Researcher: The target is the VapC45 PIN-like domain protein from Thermus. Its site spans helices, loops and a strand, mixing basic and aromatic side chains.

Target sequence: MSPVFFCDRNLGKGFGQKLRELGLAVELHDDHFAPDVSDEDLLRVVASRGWVVLTLDKRMRYRQEEKAAILRYRAGVILFPFPKNPQKGWLLVLASEFYQAQPQVQDFLQKTPPPFVARLRVDQSKSGRKRYRMEAIPLR

Starting minibinder: MSFFQRVARRIAARIRNRRERRRVFRAIDQARGWDDDEFIASVEFAIDEIDDDELRAEFRRLLR

Predicted starting complex, target first:
Amino acid sequence: MSPVFFCDRNLGKGFGQKLRELGLAVELHDDHFAPDVSDEDLLRVVASRGWVVLTLDKRMRYRQEEKAAILRYRAGVILFPFPKNPQKGWLLVLASEFYQAQPQVQDFLQKTPPPFVARLRVDQSKSGRKRYRMEAIPLR
Amino acid sequence: MSFFQRVARRIAARIRNRRERRRVFRAIDQARGWDDDEFIASVEFAIDEIDDDELRAEFRRLLR
Repeated sequence: MSPVFFCDRNLGKGFGQKLRELGLAVELHDDHFAPDVSDEDLLRVVASRGWVVLTLDKRMRYRQEEKAAILRYRAGVILFPFPKNPQKGWLLVLASEFYQAQPQVQDFLQKTPPPFVARLRVDQSKSGRKRYRMEAIPLR
Repeated sequence: MSFFQRVARRIAARIRNRRERRRVFRAIDQARGWDDDEFIASVEFAIDEIDDDELRAEFRRLLR
């Protein structure tokens, strides 16, 4: 089955709409939740549907409660790193990169059942070409 | 100046720690003229580190 990606609100609407245009199965936050939904309620619902959460990587003042919810509901989460020097259009660049990374994402999902948190990494090759990999993050 | 920029500046002016306040204002200025999605995401990233839970919650509430 093709995975369904759930775009968290912090990605905005344009990110998920771009992924839909590129052919991915995407659900958007505002189609399913009010703005004030708790993080726990959101994870419970999304995980029960088997959707993989897409969201921006947050700062390291992290949230044992968020990790606990991911473990409790057996959620799958993919994080996008915040760019060091963001330029206009950076969210749509991330969407394009996620699309280009689908072979690596699909391979990761096939091998790694929920619960998981993984970061999408973009590396440059020797020729300057982008290479993509999924980096699993410990859930402690 | 857009609505989101006005709101973000008003909240940033209330940050008491000088280094945190400067970081948030820099993020606001850097994102001038960007689409709302990118502006909100960039400024929220800077605000996530401030040592003021109430201002952080207020920002998220007003810029949702």

Modeller: All structures and binding outcomes here are computed, so experiments might show something different.

Researcher: How would W34F/D37E change the interaction with the target?

Modeller: It likely wouldn't change predicted binding, so the starting design remains the parent, our best so far. In a binder loop, either ring at 34 rests against target P86, Q87, K88 and W90. In helix 3, either acid at 37 hydrogen-bonds to the backbone of target K13 and G14.

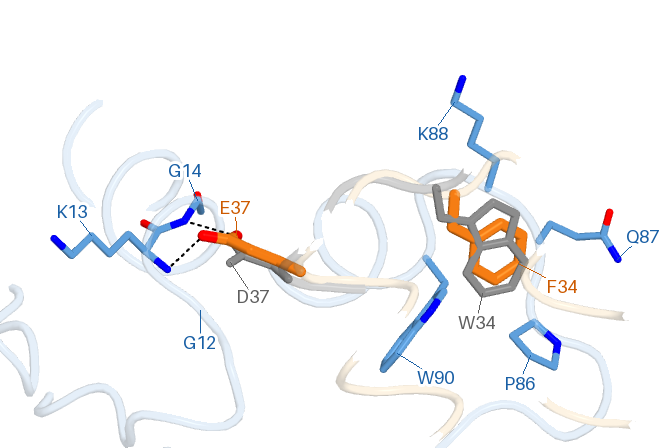
W34F/D37E near target G12 to G14, P86 to K88 and W90, with old side chains gray, new ones orange and target residues blue. Throughout, dashed lines are the polar contacts of just the one model drawn; the discussion ignores those that don't recur across predictions.

Researcher: True or false: F45L/E49K would outperform the parent.

Modeller: False, it is predicted to bind far worse. Leucine at 45, in helix 3, still touches target F82 but trades R59 for K58. Binder loop residue 49 loses its salt bridge to target R59. Putting lysine near arginine plausibly hurts, though this step doesn't separate the mutations.

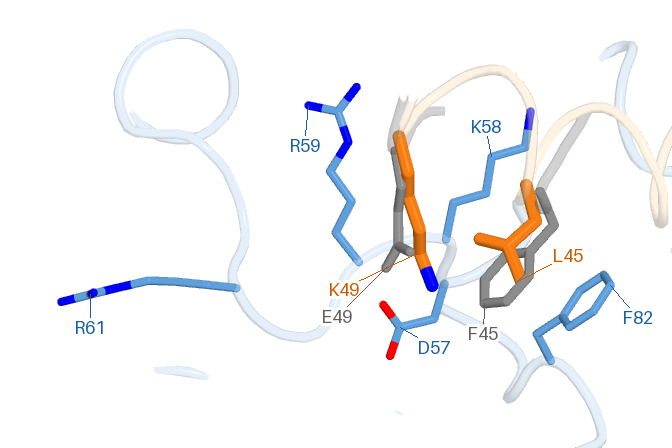
F45L/E49K beside target K58, R59 and F82.

Researcher: I'm tempted to drop A57R. Would that mean missing a better binder?

Modeller: No, its modelled binding is about the same. Neither alanine nor arginine at this helix 4 position makes lasting contact with the target.

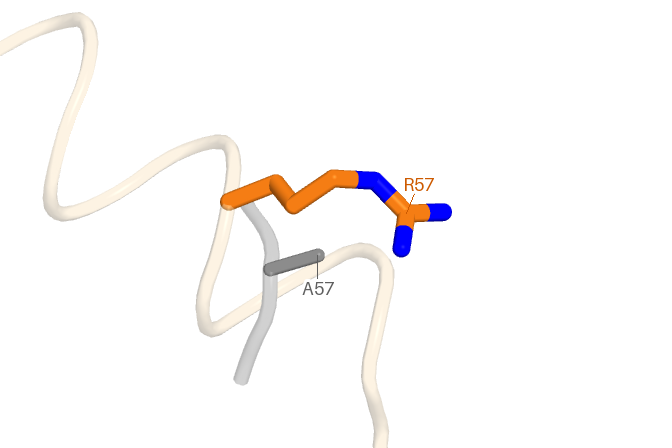
A57R, with no target residue near enough to draw.

Researcher: Is this binder improved by R64Q?

Modeller: It appears not; predicted binding hardly changes. The binder's terminal arginine touches target R9 and P35, with backbone hydrogen bonds, but puts positive charge beside R9. Glutamine hydrogen-bonds to R9 alone, and binder Q30 gains a bond to the target's P86 backbone. Gains and losses may cancel.

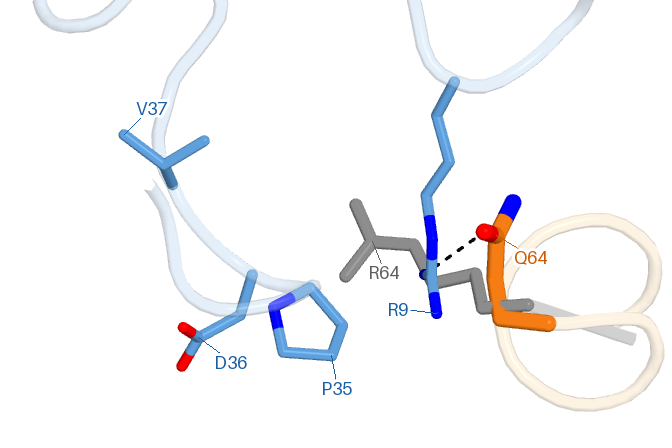
R64Q near target R9 and P35.

Researcher: What would A41G do to the interaction?

Modeller: It would greatly weaken predicted binding. Binder A41, in helix 3, sits against target W90, and with glycine the binder cannot be placed reliably. Losing the methyl group probably costs both that packing and some helix stability.

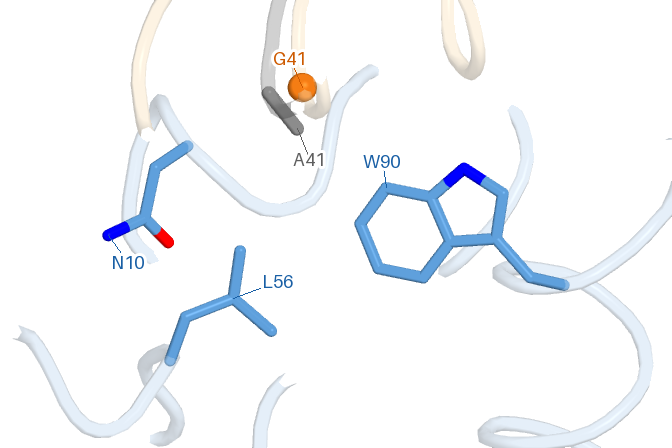
A41G beside target N10, L56 and W90.

Researcher: True or false: F45Y/E49D would beat the parent.

Modeller: True, it is predicted to bind better, and it becomes the parent. Tyrosine keeps the ring's contacts with target R59 and F82 and adds K58. Aspartate preserves the R59 salt bridge and also touches target M60, while binder R64 stops packing against target R9. Broader contact with this basic loop may explain the gain, but neither mutation can be credited alone.

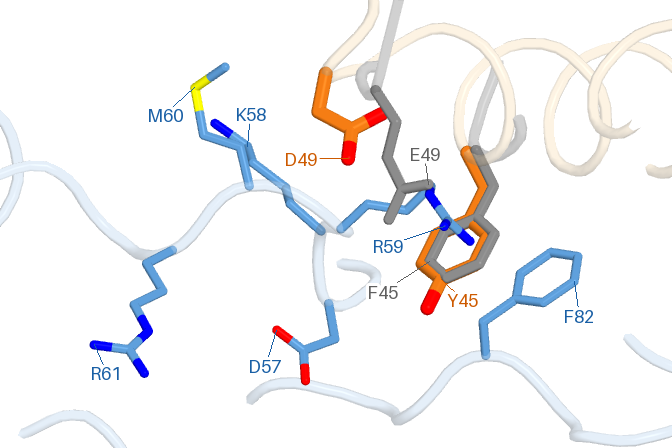
F45Y/E49D beside target K58, R59, M60 and F82.

Researcher: Would dropping E38D mean missing a better binder?

Modeller: Yes, keep it; computed binding improves, and the parent now carries it too. Both acids at this helix 3 position hydrogen-bond to the backbone of target G89, W90 and L91. Aspartate gives up packing against L91, and binder G33 loses a backbone bond to target K88. However, binder D37 now packs against target K13, and binder S42 gains a hydrogen bond to target W90. The shorter side chain may let the helix settle closer.

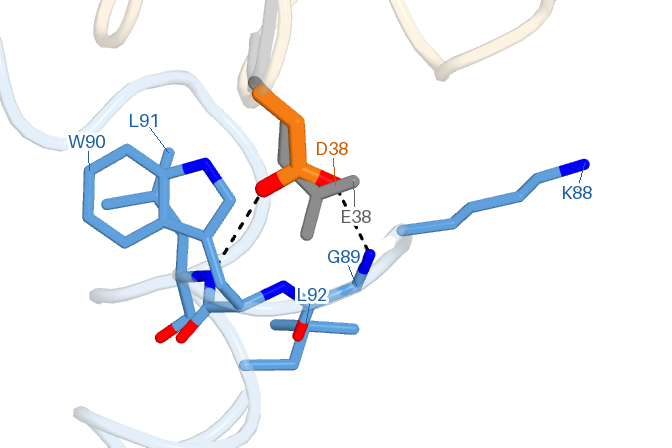
E38D beside target G89, W90 and L91.

Researcher: Does R23A/D48A improve the binder?

Modeller: It appears not; predicted binding worsens sharply. Binder R23, in helix 2, lies against target R59. Binder D48, in helix 3, touches target K58 and R59 and hydrogen-bonds to the backbone of R59 and M60. Neither alanine keeps a stable contact, so either loss could matter.

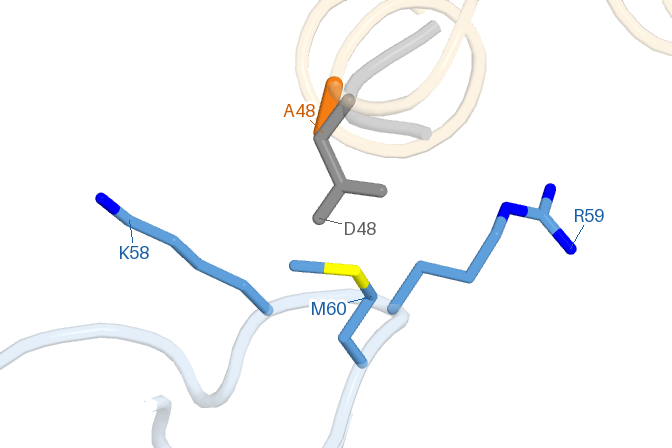
D48A near target K58, R59 and M60.

Researcher: How would D48S alone change the interaction?

Modeller: It is expected to weaken it greatly. Aspartate's contacts with target K58, R59 and M60 give way to a bond from the serine's backbone to target Y62. Serine probably lacks the reach and charge to hold that loop's backbone.

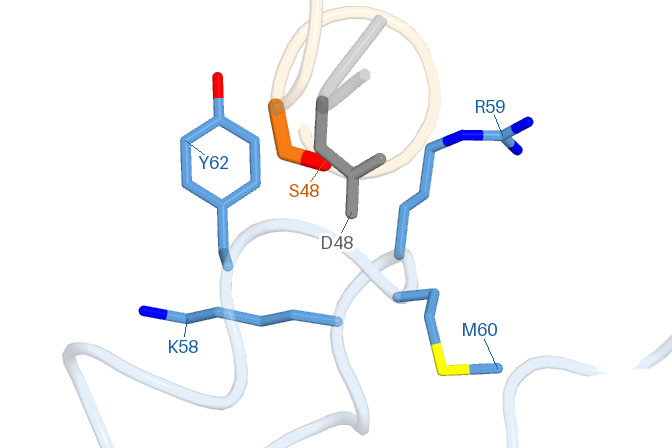
D48S near target K58, R59, M60 and Y62.

Researcher: True or false: W34F by itself would outperform the parent.

Modeller: False, the two roughly tie in the predictions. Phenylalanine again keeps tryptophan's contacts with target P86, Q87, K88 and W90, suggesting that the smaller ring covers enough of this surface.

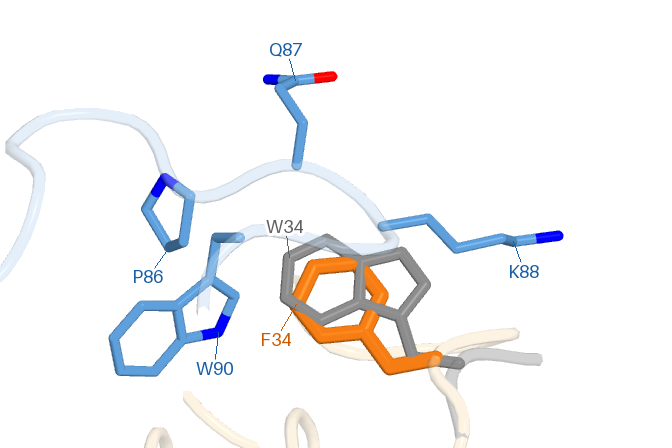
W34F against target P86, Q87, K88 and W90.

Researcher: I'm tempted to leave out D37W. Would I miss a better binder?

Modeller: No, drop it; predicted binding falls steeply. Tryptophan still touches target G12 and K13 but loses aspartate's hydrogen bonds to the K13 and G14 backbone. Glutamate kept those bonds earlier, so a carboxylate seems to offer something here that bulk cannot replace.

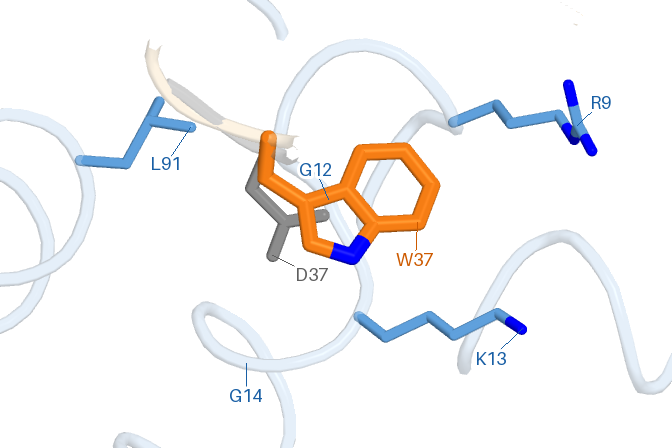
D37W beside target G12, K13 and G14.

Researcher: Is the binder improved by R23A/W34M?

Modeller: It appears not; modelled binding worsens. Methionine touches the same target residues as tryptophan. Alanine loses the contact with target R59, and binder Y45 and D48 both let go of target K58. That hints at position 23, though the pair cannot establish it.

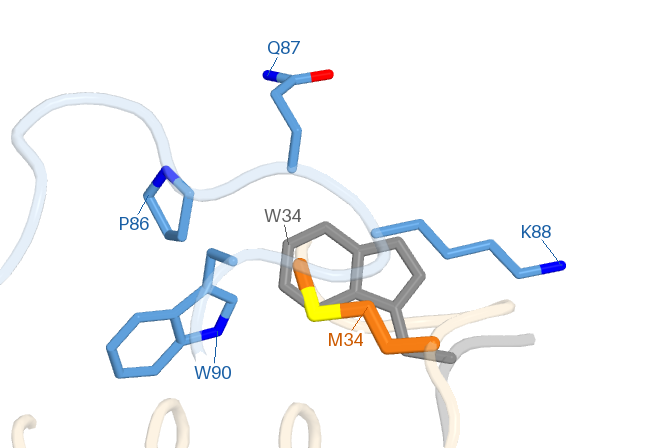
W34M against target P86, Q87, K88 and W90.

Researcher: How would D38F affect the interaction?

Modeller: It would weaken predicted binding severely, leaving no trustworthy bound arrangement. Phenylalanine cannot make aspartate's hydrogen bonds to the backbone of target G89, W90 and L91, and its ring may be too large for the space.

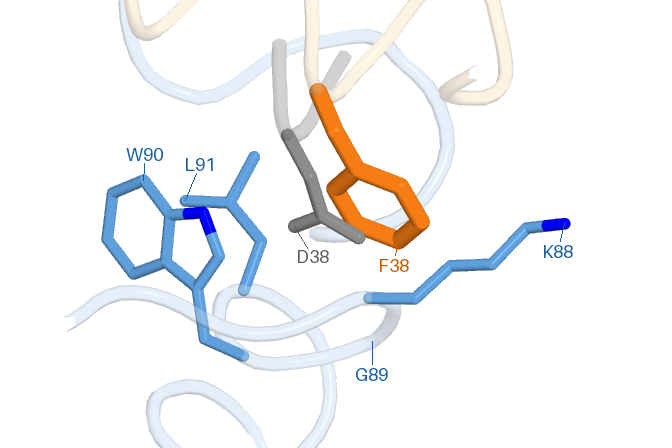
D38F near target G89, W90 and L91.

Researcher: True or false: D38F/Y45D would bind better than the parent.

Modeller: False, it is predicted to do far worse, again with no reliable placement. Beyond losing the acid at 38, it removes the ring that meets target K58, R59 and F82. Since D38F alone is already so damaging, this step says little about Y45D.

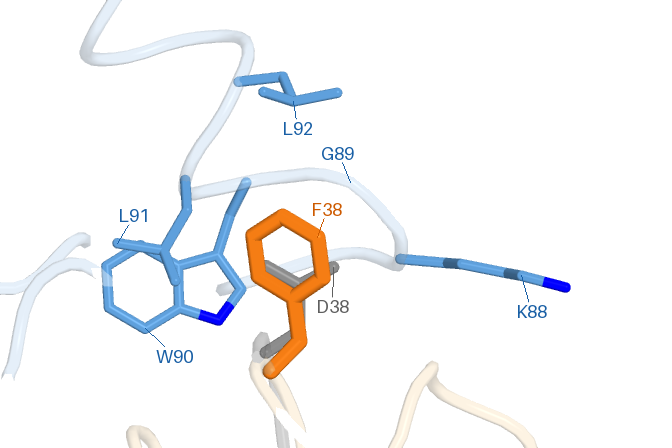
D38F near target G89, W90 and L91, with the variant laid onto the parent's pose.

Researcher: If I skip R23A on its own, do I miss a better binder?

Modeller: No, computed binding declines sharply. Alanine loses arginine's contact with target R59. Binder Y45 and D48 also lose target K58, and binder D37 stops packing against target K13. Despite the like charges, R23 may help seat the binder through packing. The contacts don't explain why the decline is milder alongside W34M.

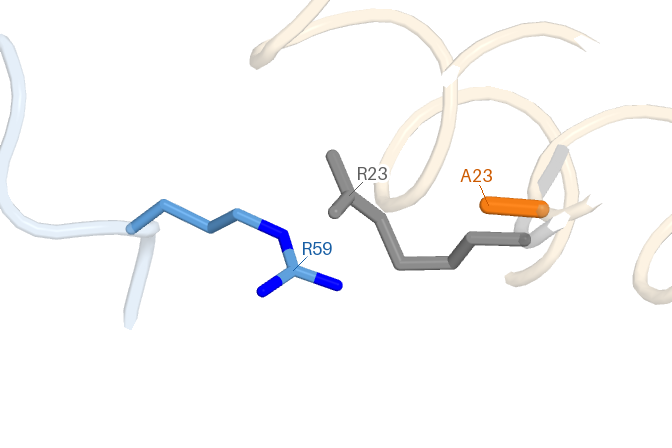
R23A near target R59.

Researcher: Is the binder improved by R60K?

Modeller: It appears not; predicted binding stays about level. Neither side chain at this helix 4 position holds on to the target. Binder Q30 gains a hydrogen bond to the target's P86 backbone, with no evident benefit.

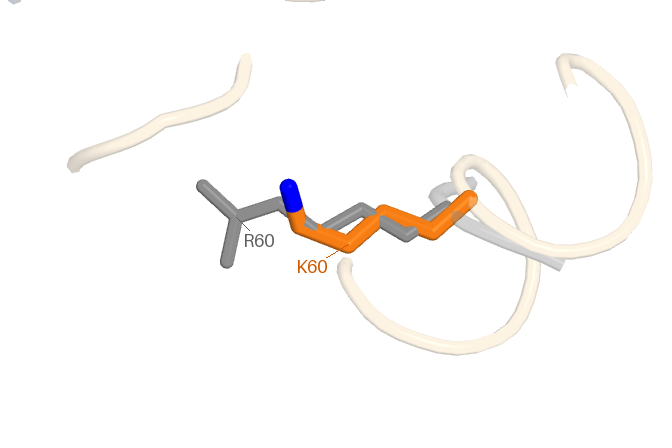
R60K, with no target residue close enough to show.

Researcher: Which design comes out best overall?

Modeller: The one carrying E38D/F45Y/E49D. It is predicted to bind far better than the starting design, and its interface is modelled with confidence.

Final sequence: MSFFQRVARRIAARIRNRRERRRVFRAIDQARGWDDDDFIASVEYAIDDIDDDELRAEFRRLLR

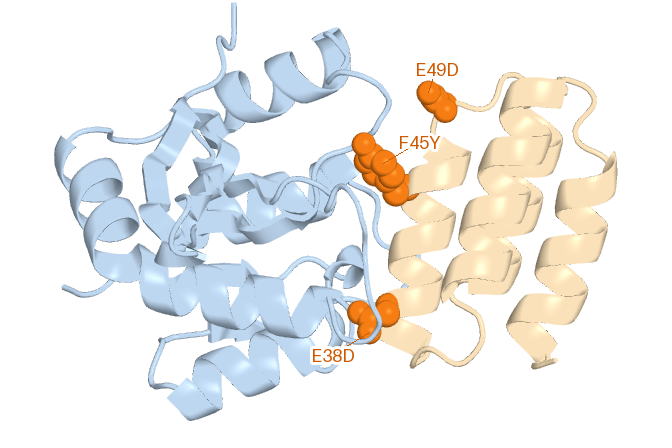
The final complex, with the target pale blue, the binder pale orange and the E38D/F45Y/E49D side chains as orange spheres.

Researcher: So what does this target want from a binder?

Modeller: The predictions favor acids along helix 3 that hydrogen-bond to the target's backbone: binder D37 to target K13 and G14, binder D38 to target G89 through L91, and binder D48 to target R59 and M60. Aspartate beats glutamate at 38, while glutamate seems tolerated at 37.

Around target W90, they favor keeping binder A41 and the hydrogen bond from binder S42, although 42 is never varied. Either tryptophan or phenylalanine serves at 34. At the target's basic loop, they favor binder Y45 together with D49, supported by binder R23.

They argue against large aromatics at 37 or 38, glycine at 41, serine at 48, alanine at 23, and leucine at 45 paired with lysine at 49. The mutations at binder positions 57, 60 and 64 offer no predicted gain.